User: What surface does the minibinder cover on this target, bacterial 2-C-methyl-D-erythritol 2,4-cyclodiphosphate synthase?

Target: MRIGLGFDVHNTKPGRPLVIGGVVVPCEFGLDGDSDADVLCHSIIDAVLGALNLGDIGSHFGVGTPDVMGAESLSLLARLTPLIEENRMALSNLDCTIIAQYPRLSDKREQMRENISKVLQTPQNRISLKFTTPKGLGPLGNKEGIACLSAILLEEKYNG

Starting binder, 82 residues: HDDDDDDDEEEEEDEEDTPPEVLAGLAEELQEAGEEIQEAAESGDMGELYRAFRRFERALVRLLNAMSRRQFMRLIRAQRRR

Co-folded model of the target and the binder:
């Protein structure tokens, strides 16, 4: 049994689309970054890599490389599914918390969960997405960023 | 070197950085919460793992909320360079 934690934070940027869990959320701003800046997918990527002891998103997908520029973060996450299987592991549980003052994201939870379930090839009931606010406090509470924390539990495949 | 502080940061910003000892105290709380996650994972108790993750989340939010805007932007830049 192996645990991984991933954390990602991006500052807000007016005029960019807001993409969370592969869903474009209607909003006056998005998140700044080289990719689509999908903070949920990035935190999951780091959680998976941490659980497998394979480093982090930067070491695998390097900022500013041609393979990452403009890439959808779901497609980056999808590349990790073979790595989980190659290491004879299966996803047991994924628990994610998105920390955002605005916009309301809970209306998109099921679509985000479905997207992640599809690329990880994991039943939706093993994926928990939670949303919390910073309650108006600090930079996140002032709408200057959105963060996500993800925990993944991988279990060994018995027949592998 | 606290007695050799040049105070070159006194008025250039909208807000001052949070004192390092305050951030260090919050980071210590986060580390303790992280140890609880590891203990819960080793036990195999998913209920305890969920509760430990919630405590870690709250500690992380407290640390992030304590940062000045300048410290927050430095965190973001450091993360992007990895």
């Amino acid at each position: 049994m192996r645990i991984g934690l991933g954390f990602d934070v991006h500052n807000t940027k007016p005029g960019r689309p807001l993409v969370i869990g592969g869903v474009v959320v209607p909003c006056e701003f998005g998140l700044d970054g080289d990719s689509d800046a999908d903070v949920l997918c990035h935190s999951i990527i780091d959680a998976v890599l941490g659980a497998l002891n394979l480093g982090d998103i930067g070491s695998h997908f390097g900022v500013g490389t041609p393979d990452v520029m403009g890439a959808e973060s779901l497609s980056l996450l999808a590349r990790l599914t073979p790595l989980i299987e190659e290491n004879r592991m299966a996803l047991s549980n994924l628990d994610c918390t998105i920390i955002a003052q605005y916009p309301r994201l809970s209306d998109k939870r099921e679509q985000m969960r479905e997207n992640i379930s599809k690329v990880l090839q994991t039943p939706q009931n093993r994926i928990s997405l939670k949303f919390t606010t910073p309650k108006g406090l600090g930079p996140l509470g002032n709408k200057e960023g959105i963060a996500c924390l993800s925990a993944i539990l991988l279990e060994e495949k018995y027949n592998g | 070197h606290d007695d050799d502080d040049d105070d070159d940061e006194e008025e250039e910003e909208d807000e001052e950085d949070t004192p390092p000892e305050v951030l260090a105290g919050l980071a210590e709380e986060l580390q303790e919460a992280g140890e609880e996650i590891q203990e819960a994972a080793e036990s195999g108790d998913m209920g305890e793992l969920y509760r430990a993750f919630r405590r870690f989340e709250r500690a992380l939010v407290r640390l992030l909320n304590a940062m000045s805007r300048r410290q927050f932007m430095r965190l973001i830049r450091a993360q992007r360079r990895r």

Reply: The site is a beta-sheet face bordered by loops and helical segments. Every structure and outcome here is computed, and none has been confirmed by experiment.

User: Say whether binding rises with binder mutations L to M at position 60, V to A at 61 and R to K at 80.

Reply: It doesn't; predicted binding falls. Neither this candidate nor the start is placed reliably on the target, so the comparison is tentative.

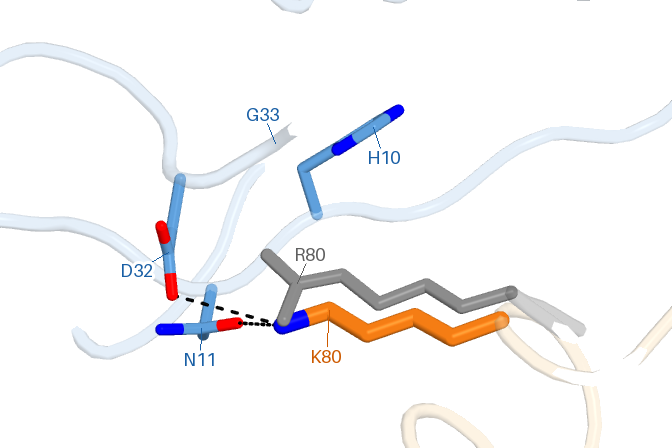
R to K at position 80 near target H10 and D32, with the old side chain gray, the new orange and target residues blue. Throughout, dashed lines are the polar contacts of just the one model drawn; the text follows the consensus of the predictions, so the two can differ.

User: Evaluate S to E at position 68 with R to E at 82.

Reply: Predicted affinity decreases. Both add negative charge to binder loops, but without a dependable pose, contacts cannot explain the drop.

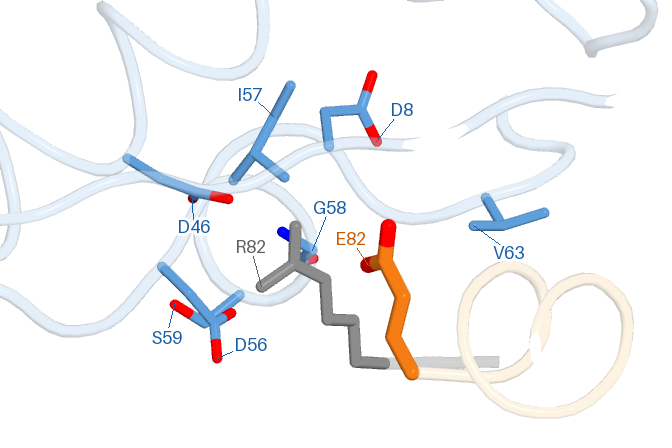
R to E at position 82, with target D8, D46 and D56.

User: Is binding diminished by R to D at position 82 alone?

Reply: Yes, in the prediction. Reversing the last side chain's charge might repel acidic target residues, though the binder's placement remains uncertain.

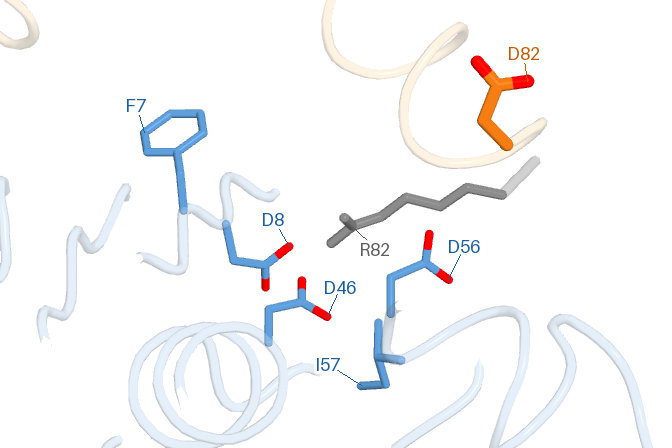
R to D at position 82, near target D8, D46 and D56.

User: What happens with R to H at position 69 and F to Y at 72?

Reply: Modelled binding gets weaker. The binder's third helix loses a charge and gains a hydroxyl, with no trustworthy contacts to interpret.

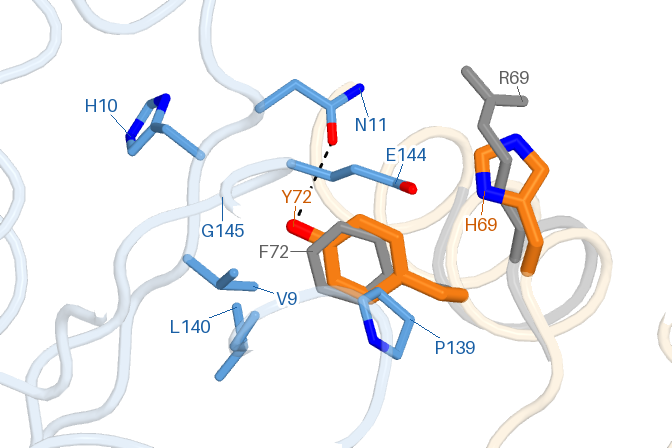
R to H at position 69 and F to Y at 72, with target V9, L140 and E144.

User: Predict which way affinity shifts with L to Y at position 60 and R to K at 82.

Reply: Downward, the prediction suggests. Position 60 grows bulkier and 82 stays positive, but the pose is too uncertain to supply a reason.

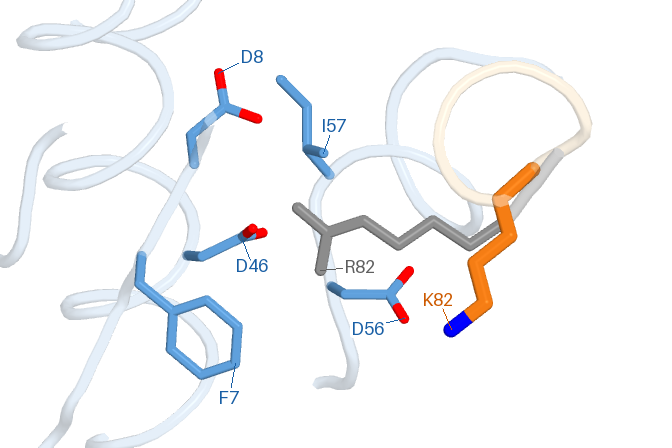
R to K at position 82, beside target D8 and D46.

User: Is it true that R to Q at position 69 leaves binding unaffected?

Reply: No, binding is expected to drop. The charge may be useful, although the pose is still unsettled. The start remains the current lead.

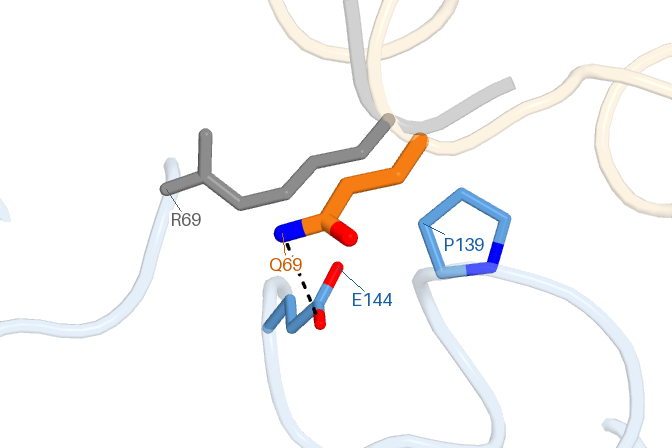
R to Q at position 69, with target P139 and E144.

User: Say whether G to A at position 34, N to Q at 65 and M to R at 73 raise binding.

Reply: They do, by a large predicted margin, and the binder now has a well-defined placement. Its Q65 hydrogen-bonds to the backbone of target P134 and rests against P134 and L137, perhaps helped by glutamine's extra reach. Binder A34 and R73 make no consistent target contact, though alanine may stabilize the first helix. No mutation earns the credit alone, and all three enter the current lead.

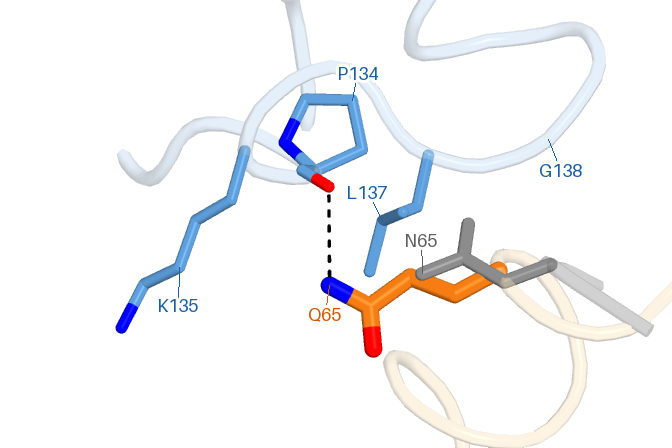
N to Q at position 65, with target P134 and L137.

User: Evaluate the effect of Q to I at position 79.

Reply: Computed affinity increases greatly. In the binder's third helix, Q79 hydrogen-bonds to target D8 and the V9 backbone, whereas I79 lies against target F7. Binder R80 takes over the polar partners, forming a salt bridge with D8 and a hydrogen bond to the V9 backbone, and also meets target H10. The likely benefit is added hydrophobic contact with those polar groups still satisfied. I79 is kept.

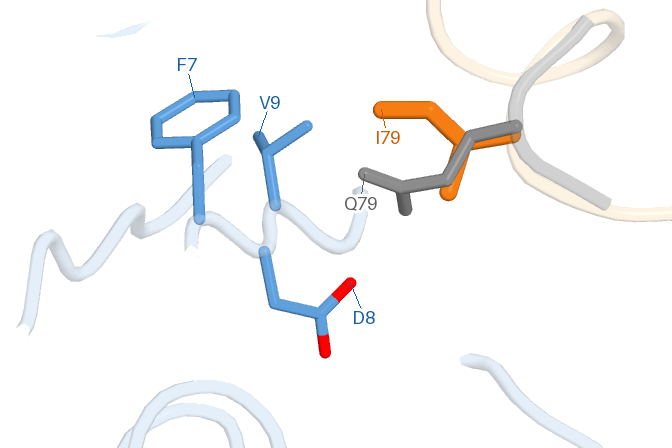
Q to I at position 79, with target F7, D8 and V9.

User: Is binding diminished with M to A at position 67?

Reply: Yes, predicted binding is diminished. Either side chain in this binder loop only grazes target G138 and P139. Farther away, binder R80 trades its contacts with target D8, V9 and H10 for a hydrogen bond to the D32 backbone, so the cost may be indirect. M67 stays.

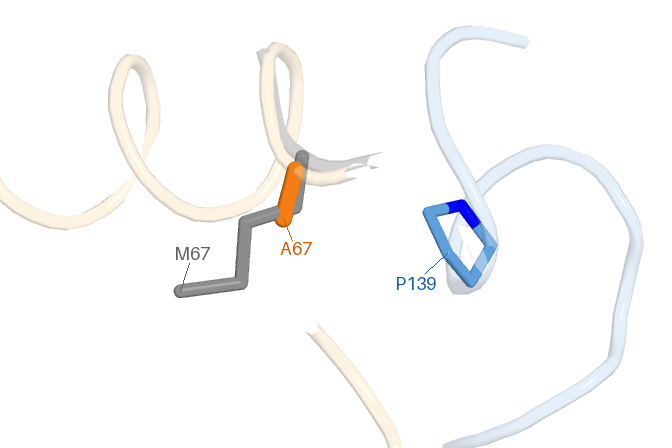
M to A at position 67, beside target P139.

User: What happens if we go with F to Y at position 53, F to L at 56 and F to S at 72?

Reply: Modelled binding gets much weaker, and the pose becomes unreliable. In the current lead, F53 covers target I3, L5 and A151, while F56 meets target L5 and L149. Binder F72 nestles among target V9, P139, L140, E144 and G145. Smaller or more polar replacements plausibly fit these mostly nonpolar patches poorly, but their effects cannot be separated. None is kept.

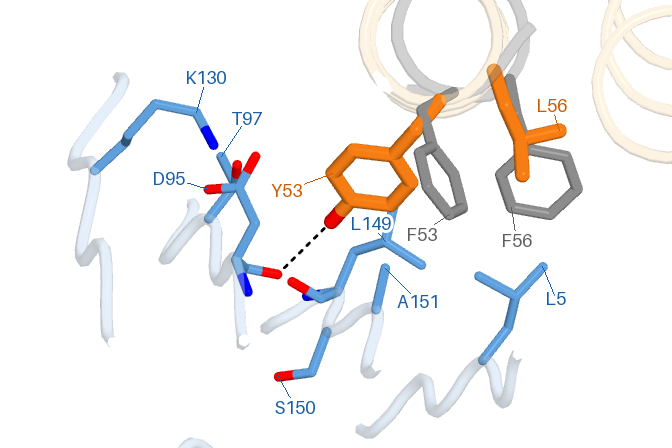
F to Y at position 53 and F to L at 56, with target L5, L149 and A151.

User: Predict the direction for L to F at position 60 with R to W at 80.

Reply: Sharply downward in computed affinity. Binder F60 retains leucine's contacts with target F7 and L149 and adds I99. Binder W80 touches target D8, H10 and H42 and hydrogen-bonds to D8, but loses arginine's salt bridge and its hydrogen bonds to V9 and H10. Binder F53, E57 and F72 also lose their packing with target L5, L149 and E144, respectively. The larger rings may disturb how the helices sit, and both are dropped.

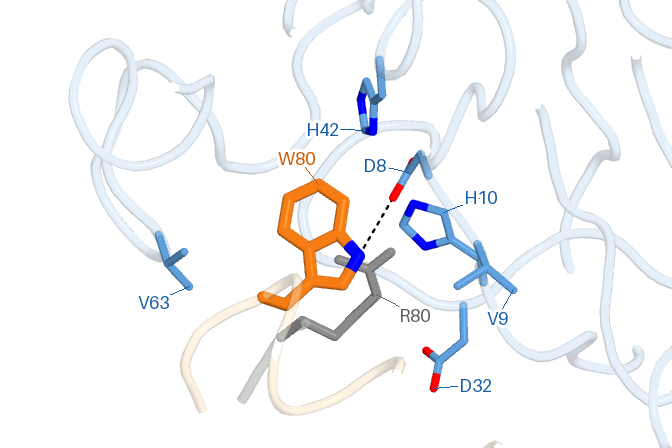
R to W at position 80, with target D8, H10 and H42.

User: Is it true that F to M at position 56 and E to V at 57 leave binding unaffected?

Reply: No, binding is predicted to rise. In the binder's second helix, M56 preserves the contacts with target L5 and L149. V57 stays against target T97, giving up glutamate's hydrogen bond there and its contact with L149. Binder I37, M46 and F53 gain contacts with target L5, L153 and S150, respectively, while binder L64 leaves target L140. A flexible methionine and a compact, uncharged valine may together let the helices settle onto the sheet. This becomes the current lead.

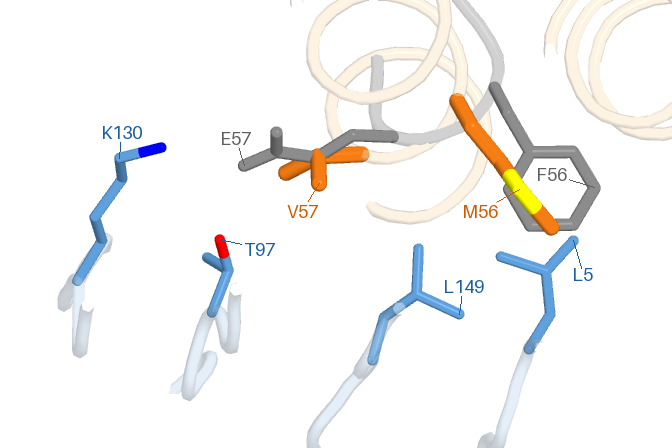
F to M at position 56 and E to V at 57, with target L5, T97 and L149.

User: Say whether E to D at both positions 29 and 36 raises binding.

Reply: It doesn't; predicted binding is about flat. These first-helix positions keep their charge and have no lasting target contact before or after, which probably explains it. The glutamates stay.

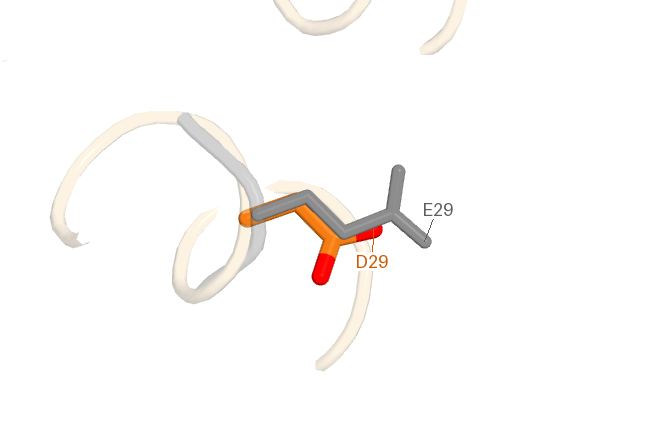
E to D at position 29, with no target residue near enough to draw.

User: Evaluate A to L at position 34, F to L at 72 and R to Q at 80.

Reply: Expected affinity decreases steeply. Binder position 34 just brushes target L5 either way. Binder L72 holds target P139 and L140 but loses the ring's reach to V9, E144 and G145. Binder R80, which only skims target H10, D32 and G33 in the current lead, becomes a glutamine hydrogen-bonded to H10. Binder F53 and L60 also lose target S150 and I99, respectively. The missing ring is a plausible cause, though it is not tested alone. The current lead stands.

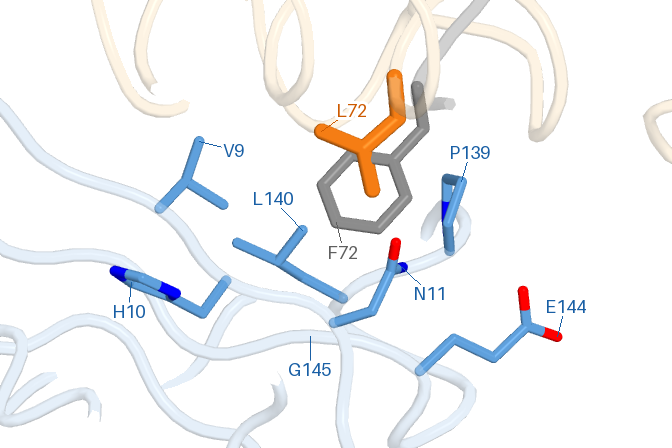
F to L at position 72, with target V9, P139, L140 and E144.

User: Is binding diminished with F to T at position 53, M to F at 56 and I to V at 79?

Reply: Yes, as modelled. Binder F53 spans target L5, D95, L149, S150 and A151, whereas threonine scarcely reaches D95 and A151. Position 56 keeps target L5 and L149, and binder V79 keeps target F7 while adding D8 and V9. Lost sheet coverage may outweigh those additions, though restoring F56 could also contribute. This candidate is set aside.

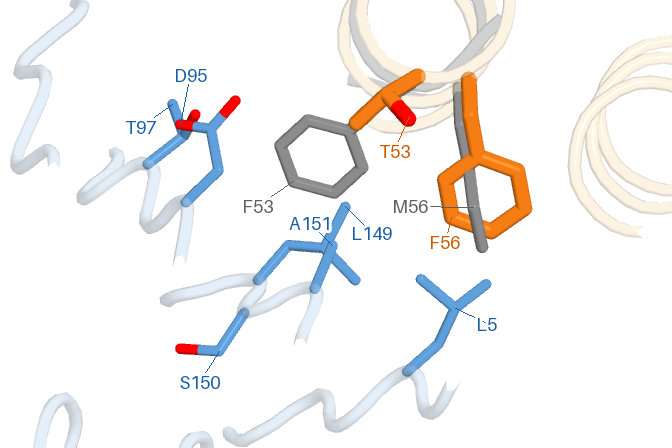
F to T at position 53 and M to F at 56, with target L5, D95, L149 and A151.

User: Which design comes out best overall, and what does this target want?

Reply: The best carries A34, M56, V57, Q65, R73 and I79, with a confidently modelled interface and far better predicted binding than the start.

Its sequence: HDDDDDDDEEEEEDEEDTPPEVLAGLAEELQEAAEEIQEAAESGDMGELYRAFRRMVRALVRLLQAMSRRQFRRLIRAIRRR

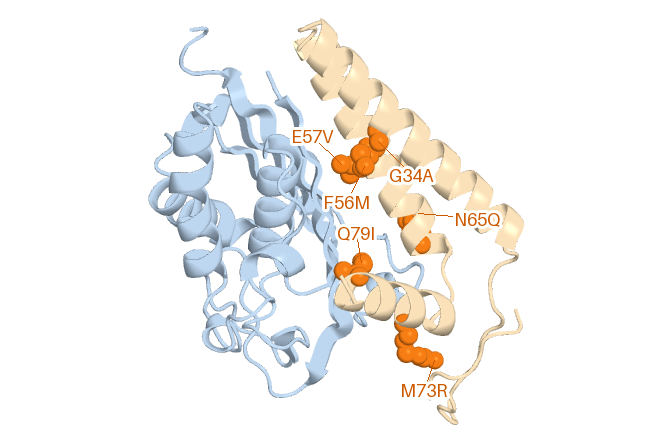
The final complex, with the target pale blue, the binder pale orange and side chains differing from the start as orange spheres.

The predictions favor broad hydrophobic coverage of the sheet. Binder F53 supplies a ring, and M56, V57, L60 and V61 supply nonaromatic side chains over target L5, F7, T97, I99 and L149. Binder I37, A41, M46 and L49 extend that cover to target I3 and L153. On the third helix, they favor phenylalanine at 72 against target P139 and L140, aliphatic L75 and I76 on target V9, and isoleucine at 79 against target F7, the only gain traced to a single mutation.

At the rim, they favor polar partners: binder Q65 for the target P134 backbone, and R69 and R82 for salt bridges with target E144 and D46. They disfavor replacing those arginines or trimming M67 to alanine. Judging only from combined mutations, they also disfavor shrinking F53 or F72 and placing large rings at 60 and 80.